Side-chain replacements in a minibinder against a UbiC transcription regulator-associated domain

An arginine projecting from a β-sheet, close to an arginine of the binder, was the most distinctive residue of the modelled site. The target was a UbiC transcription regulator-associated domain-containing protein from Corallococcus sicarius, possibly one domain of it. All structures and outcomes were computed, and none was confirmed by experiment.

Target sequence: MWNAWVETWSGVALASGQERTQTMRIRHPNGPLEQRSTLRHRGAVPGTPGAVRLEWETALEGASYRQVVARSRELRCNTALVRNASDPCATEVLESASSVTTVELLTEPDTLRPLSVRTVRTEAFTVKGQPPVLQREARSFDFEWPRKAKRTTPR

Starting binder, 66 residues: QKIDDSARLYLDVLRELNDFGFADRLISSLAKKGDFKVKEHTDTEIIVGGEIVEATTPDVDLEFER

A model of the two together, with the target as the first chain:
Amino acid sequence: MWNAWVETWSGVALASGQERTQTMRIRHPNGPLEQRSTLRHRGAVPGTPGAVRLEWETALEGASYRQVVARSRELRCNTALVRNASDPCATEVLESASSVTTVELLTEPDTLRPLSVRTVRTEAFTVKGQPPVLQREARSFDFEWPRKAKRTTPR
Amino acid sequence: QKIDDSARLYLDVLRELNDFGFADRLISSLAKKGDFKVKEHTDTEIIVGGEIVEATTPDVDLEFER
Repeated sequence: MWNAWVETWSGVALASGQERTQTMRIRHPNGPLEQRSTLRHRGAVPGTPGAVRLEWETALEGASYRQVVARSRELRCNTALVRNASDPCATEVLESASSVTTVELLTEPDTLRPLSVRTVRTEAFTVKGQPPVLQREARSFDFEWPRKAKRTTPR
Repeated sequence: QKIDDSARLYLDVLRELNDFGFADRLISSLAKKGDFKVKEHTDTEIIVGGEIVEATTPDVDLEFER
């Protein structure tokens, strides 16, 4: 479990209440991408002893992302239309694009067991002269772990 | 209402460029090592000009046991 988390944020140590933001430049065939990531330790979870809340946000946005999205869509559109003669795929002007993912992890660090994961993925774009389009996907995962048999108090 | 094919190509591109799979990787890794149950709920909506044009209701639960 924590290995996948650590691979994403290798070497990052956070105390309760701290956060770290990192920007990564990623090479993509259709242009450079800039990914902003924030990892935040929210501390103890009220009502759940031993659990902590961790938050992770990643974002792709800005002019570089917009250009990669526009180019990638143009290439897909041209590939789909090659058989059908004229190709208008390059005529649209993409004004904005973004992709933001947030993760909330509730976990017991002593056992490395997740209690819950909540993810929200928001993808948005606006083409000039058209209404904004947004797609939101919310996923939640609630974990149940085996427990030892219940013990009664001795008399 | 229906989202047109041009807009759907943008959504496909945006999703493809977002290579995020934390929950899926976590669950896959845990399934190899122990017994647990997990319930998954997924809600998806598409909004055009502030109006919901597509939505999926939350009624899918997934359980994994060794």

The target arginine, R121, lay where the binder's first helix ran into a loop. A second binder helix covered target F141, F143 and W145, and a long binder strand paired with the target backbone from P132 to E144. Each round made replacements in the best binder so far, called the reference.

Round 1. With L11V, N18F and K37N in place, the binder was predicted to bind worse than the starting design. Binder N18 had hydrogen-bonded to target S99 and T101, whereas phenylalanine, which has no polar side-chain group, rested against target L60. The shorter V11 no longer reached target V133. Either loss could have contributed.

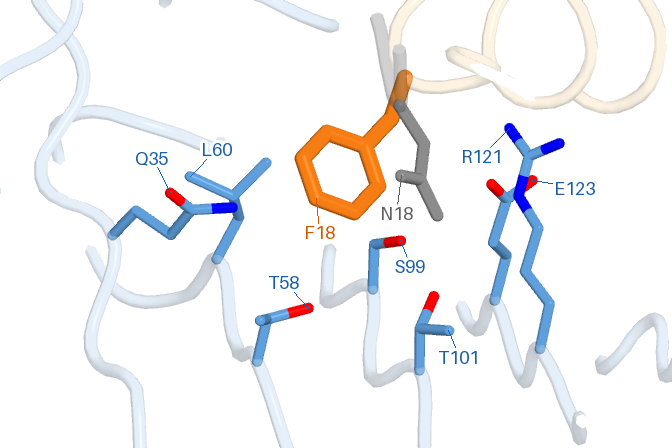
N18F near target L60, S99, T101 and R121, with the old side chain gray, the new one orange and target residues blue. Only one of the repeated predictions is pictured each time, with dashes for its possible hydrogen bonds; some don't hold up in repeat predictions, and the text doesn't count them.

Round 2. The F20S, K37R and I46Q variant was computed to be less able to bind. Binder F20 had lain against target W56, T101 and V103, while serine retained only T101 and hydrogen-bonded to R121. That bond and another from Q46 to target Q135 apparently did not repay the lost hydrophobic surface.

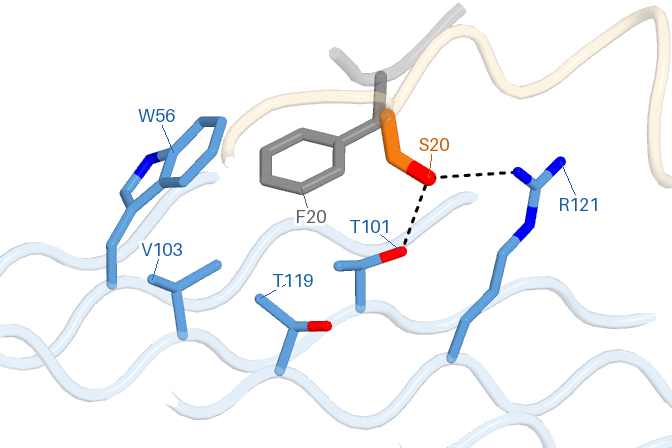
F20S among target W56, T101, V103 and R121.

Round 3. The predicted consequence of Y10L, V13I and I47F was strengthened binding, and this variant became the reference. L10 still met target R73 and F125 but gave up the tyrosine's other contacts, including a hydrogen bond to target E92. I13 kept its place against target V69, S72, R73 and R76, as did F47 against target L134. These larger side chains may have covered the same surfaces more fully, although no replacement was tested alone.

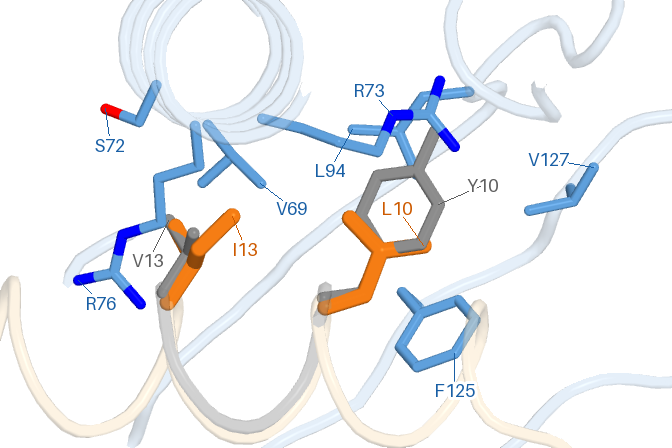
Y10L and V13I beside target V69, R73, R76 and F125.

Round 4. As long as L14F, V38I and E40D were included, the binder was expected to fall far short of the reference. Each position kept its partners, and F14 also reached target A97, but neighbouring binder R15 lost its backbone hydrogen bond to target R121. The ring may have been too bulky for the space between target Y65, V69 and F125.

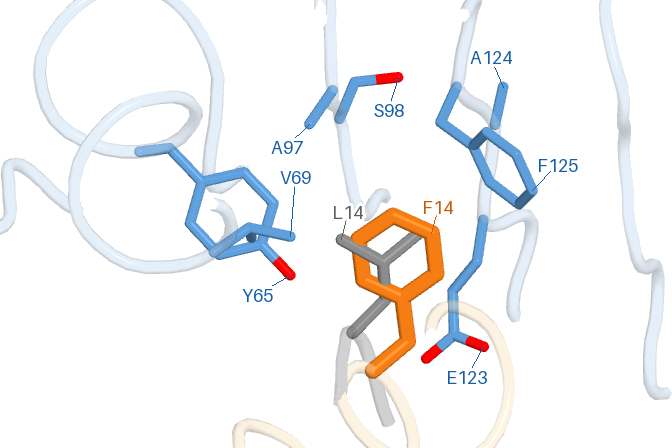
L14F among target Y65, V69, A97 and F125.

Round 5. D12F, K33P and F47M amounted to a large predicted impairment. The binder could not be placed reliably, so no new contacts could be read. Previously, D12 had only grazed target R76, K33 had lacked a lasting partner, and F47 had covered target L134. Proline might have disrupted the second binder helix.

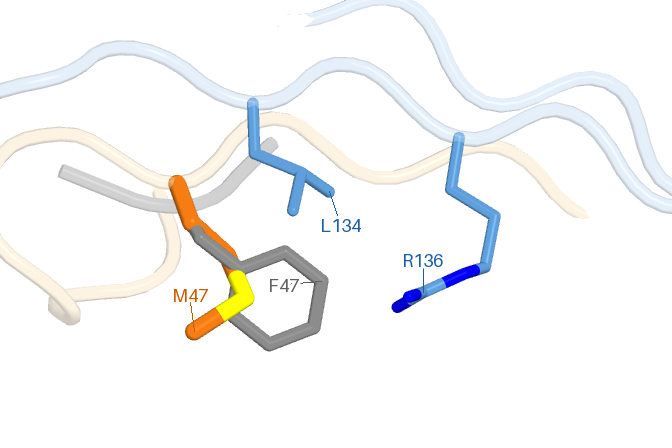
F47M beside target L134 and R136.

Round 6. With L11N, E16D and E45K in place, modelled binding was far worse. Binder L11 had nestled against target F125, V133 and Q135, whereas asparagine offered only a hydrogen bond to Q135. The shorter D16 lost the salt bridge to target R76. Since K45 preserved backbone pairing, the helix replacements seemed the likelier causes.

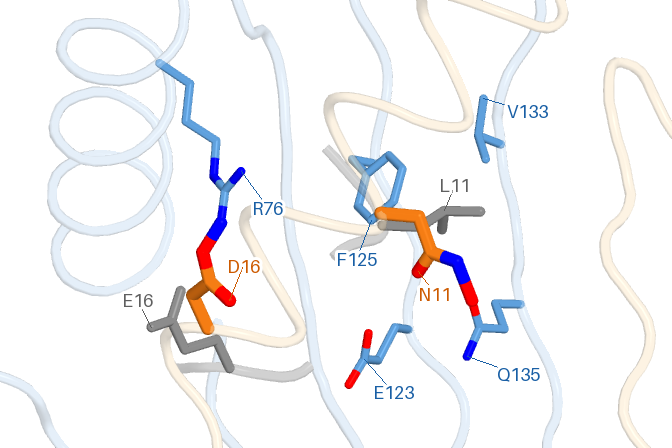
L11N and E16D near target R76, F125, V133 and Q135.

Round 7. The K39L, E40L and G49T variant was predicted to be far less able to bind, and it had no dependable position on the target. Binder K39 and G49 had paired with the backbone of target D142 and P132, and E40 had formed a salt bridge with target R139. Leucine could not supply that charge, but its share of the decline was unknown.

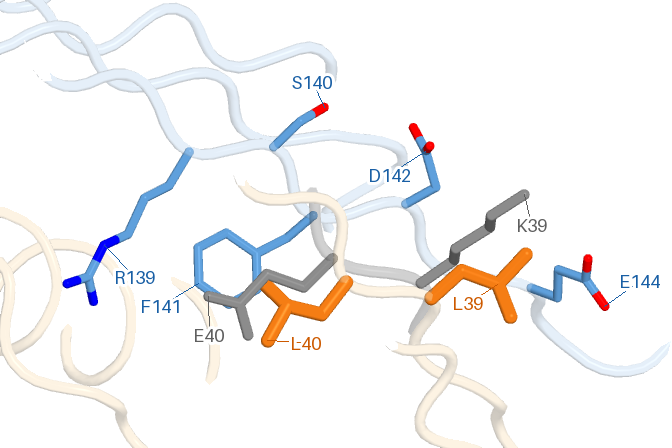
E40L and K39L beside target R139, F141 and D142.

Round 8. The computed consequence of L14E, D24I, F36D and F47I was greatly weakened binding, again without a trustworthy arrangement of the complex. Acids replaced L14, which had touched target Y65, V69 and F125, and F36, which had touched target F143 and W145. Burying charge there would probably have been costly, and I24 could not maintain the salt bridge to target R139.

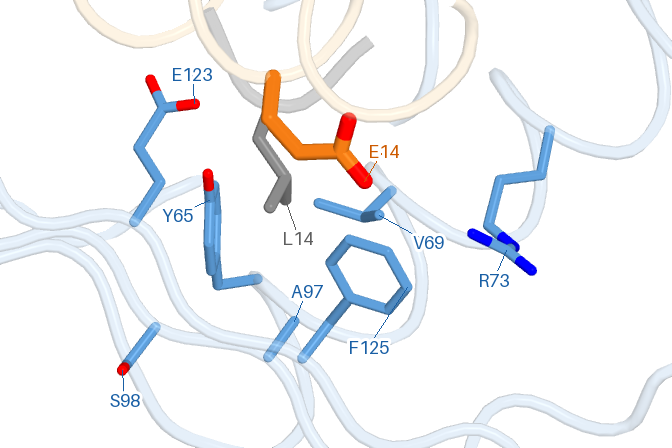
L14E among target Y65, V69, E123 and F125.

Round 9. Carrying L9N, R15Y, A23N and E40D, the binder was expected to underperform the reference. Y15 removed a positive charge near target R121, but it also surrendered salt bridges to target E123 and E137, gaining a hydrogen bond to the latter. N23 lost the alanine's contact with target F141. Any relief of repulsion was apparently outweighed.

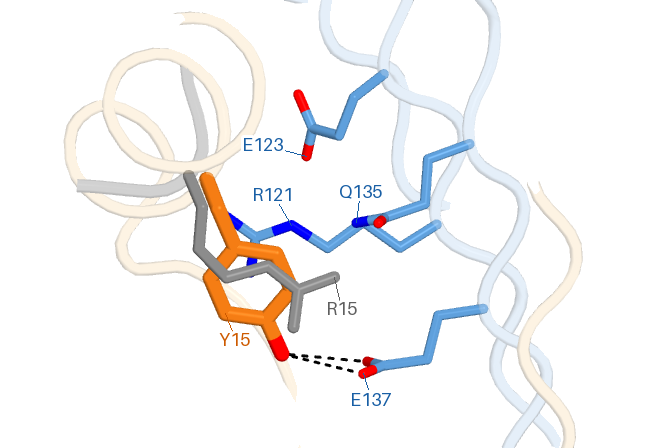
R15Y near target R121, E123 and E137.

Round 10. H41Y, E45Y and I46V made about no difference to predicted binding, and the reference was retained. Both tyrosines preserved the pairing with target S140 and R136, and V46 still touched target Q135. Strands pair through main-chain atoms, which may explain why such different side chains were tolerated.

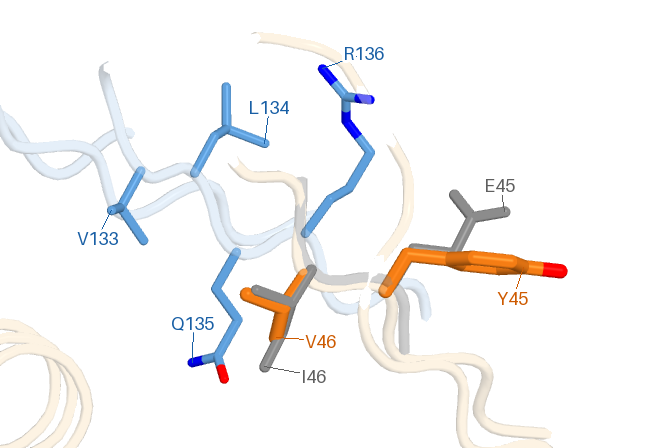
E45Y and I46V beside target L134, Q135 and R136.

Round 11. With L17I, S29R, D35S and G49D in place, the binder was predicted to bind better and became the reference. Binder L17 had touched target H28, Y65, V68 and V69, whereas isoleucine kept only Y65. The adjoining loop, however, gained hydrogen bonds from N18 and D19 to target S99 and T101, and F20 left target W56 and met T119. D49 added contact with target P131, while positions 29 and 35 remained peripheral. A reseated loop was one plausible explanation, but the gain belonged to the replacements jointly.

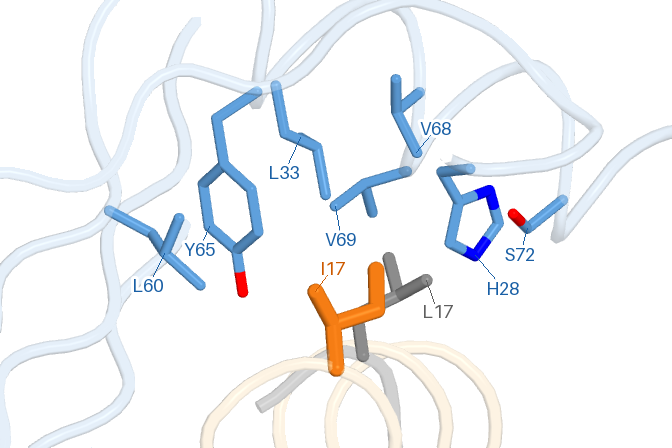
L17I among target H28, Y65, V68 and V69.

Round 12. The D43E, I46W and F47V variant was modelled as less able to bind than the new reference. These positions kept their respective target partners, A138, Q135 and L134, so local contacts offered no explanation. Farther away, binder L11 lost target V133, and N18 lost hydrogen bonds to target T101 and the S99 backbone.

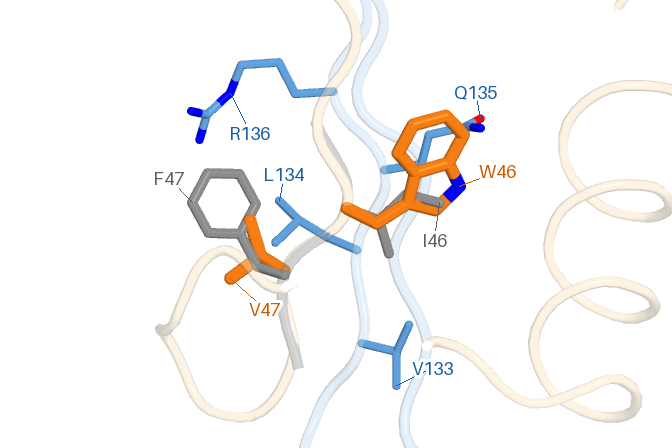
F47V and I46W beside target V133, L134 and Q135.

Round 13. The predicted consequence of L11N, T42M and T44Y was much weaker binding. N11 exchanged the leucine's contacts with target F125, V133 and Q135 for a hydrogen bond to R121. M42 stayed against target R139, and Y44 hydrogen-bonded to target Q135. As in round 6, polar bonding seemed a poor substitute for hydrophobic contact at position 11.

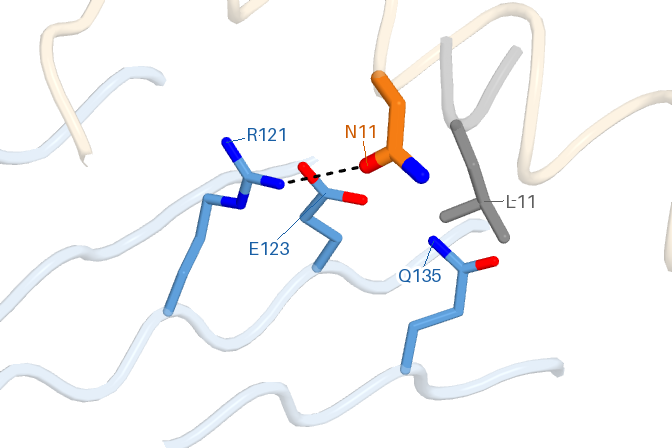
L11N near target R121, E123 and Q135, with the old binder superimposed on the new pose.

Round 14. With I27T, R29F and D43V included, the binder was expected to trail the reference. Binder I27 had rested on target F141 and F143, and the smaller, more polar threonine held neither. F29 reached target W2 and V43 still paired with target A138, leaving the uncovered aromatic patch as a plausible cause, along with hydrogen bonds lost from the binder loop.

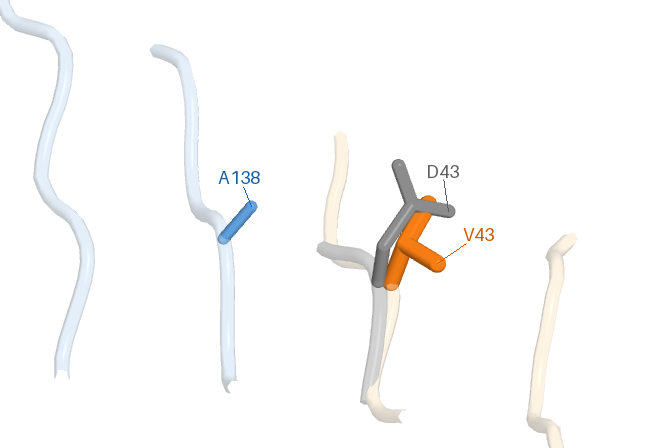
D43V beside target A138.

Round 15. A7L, L11Q, A23T and F36Y brought a large computed impairment. L7 settled against target F125, T23 added target R139, and Y36 kept the phenylalanine's partners. Q11 hydrogen-bonded to target Q135 but lost V133, while binder R15 lost its backbone bond to target R121. A polar residue at position 11 was again suspect, though added bulk elsewhere could also have shifted the helix.

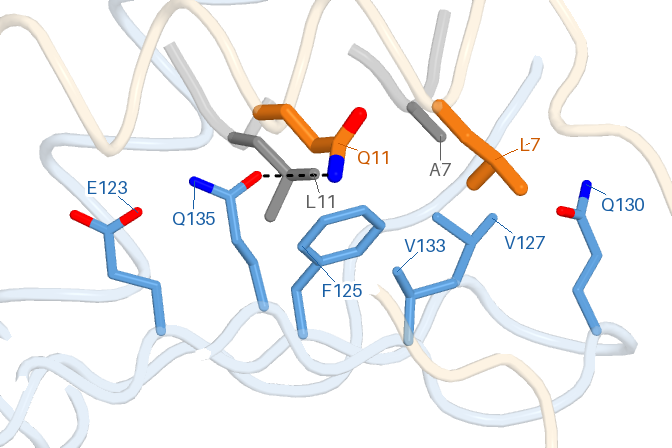
L11Q and A7L near target F125, V133 and Q135.

Round 16. With I13A, F20L and E40M in place, the binder was predicted to bind far worse. A13 retained target S72 but lost V69, R73 and R76. Binder F20 had spanned the target sheet from T101 to R139, whereas leucine met only R121. M40 could not form the salt bridge to target R139. Each replacement removed an interaction, so their effects could not be separated.

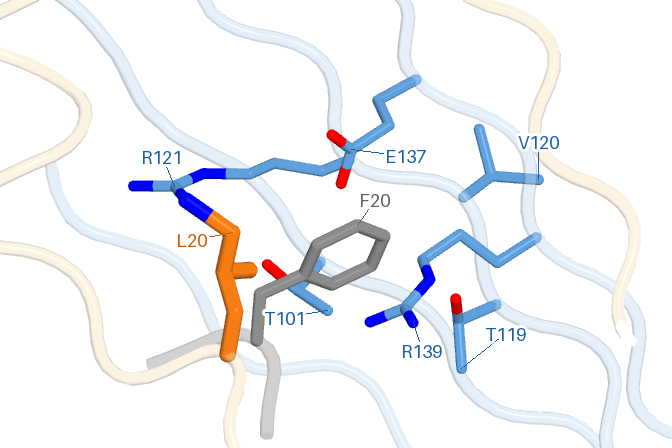
F20L among target T101, T119, R121 and R139.

Round 17. The L10K, L26F, K39Y and T44E variant was computed to be less able to bind. K10 gained a salt bridge to target E92, F26 added target W5 and V117, and Y39 hydrogen-bonded to target E144. However, E44 left target Q135 and lay near the like-charged E137. That repulsion, or hydrogen bonds lost by binder N18, may have outweighed the gains.

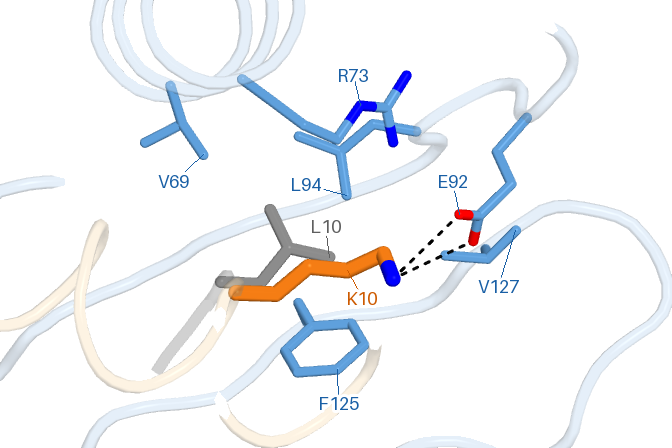
L10K near target R73, E92, F125 and V127.

Round 18. The modelled consequence of I13A, N18D and F47A was severely weakened binding. A13 again reached only target S72, and D18 kept a hydrogen bond to target S99 but lost that to T101. A47 preserved main-chain pairing with target L134 while no longer covering it. Intact pairing apparently could not compensate for the missing side-chain contacts.

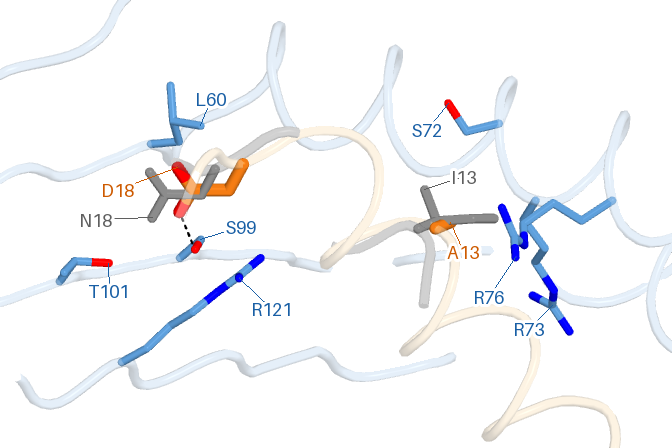
N18D and I13A near target S72, R73, S99 and T101.

Round 19. As long as E16P, I17S, K37R and V48A were present, the binder was expected to lag far behind the reference. P16 lost the salt bridge to target R76 and, lacking an amide hydrogen, may have distorted the helix. S17 lost target Y65, and A48 moved from target P131 to V133. R37 met target E144 just as lysine had.

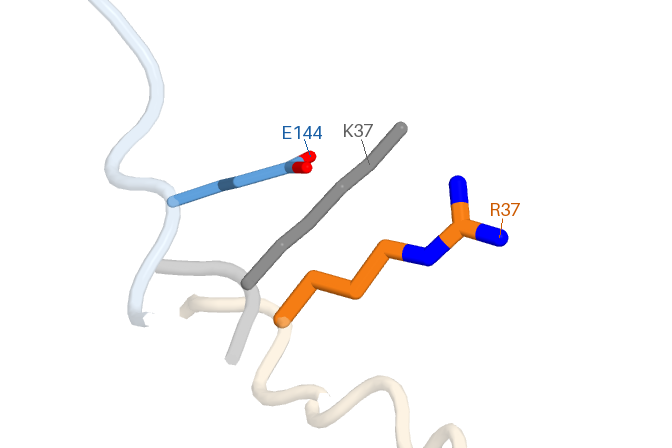
K37R beside target E144.

The best design overall came from round 11 and carried Y10L, V13I, L17I, S29R, D35S, I47F and G49D. It was predicted to bind better than the starting design, and its interface was modelled with confidence.

Final binder: QKIDDSARLLLDILREINDFGFADRLISRLAKKGSFKVKEHTDTEIFVDGEIVEATTPDVDLEFER

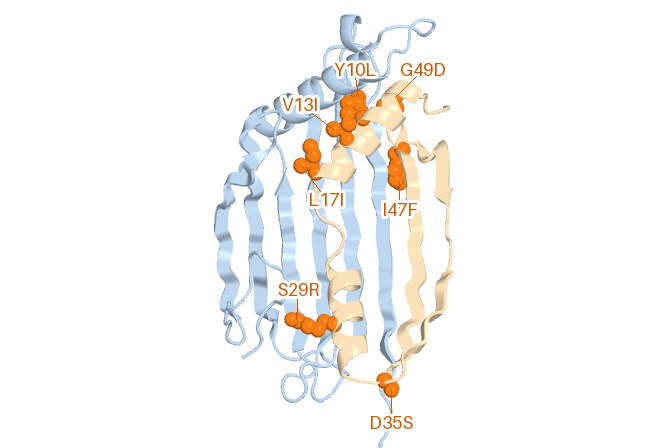
The whole final complex, with the target pale blue, the binder pale orange and side chains that differ from the start as orange spheres.

Because replacements were always combined, preferences at single positions remained inferences. In the binder's first helix, the predictions favored aliphatic side chains: L10, L11, I13, L14 and I17, facing the target surface around Y65, V69, R73, F125 and V133. Variants with a polar residue at 11, alanine at 13, or phenylalanine or glutamate at 14 all fared far worse. In the loop, the predictions favored N18 for hydrogen bonding to target S99 and T101, and the broad ring of F20 for covering the sheet beside target R121.

Farther along, they favored nonpolar binder A23, I27 and F36 over target F141, F143 and W145, and acidic binder E16, D24 and E40 opposite target R76 and R139. Variants that put proline in a helix or an acid at position 44 were disfavored. The binder strand tolerated the combined changes at 41, 45 and 46, and did best in the predictions with its backbone pairing intact and F47 covering target L134.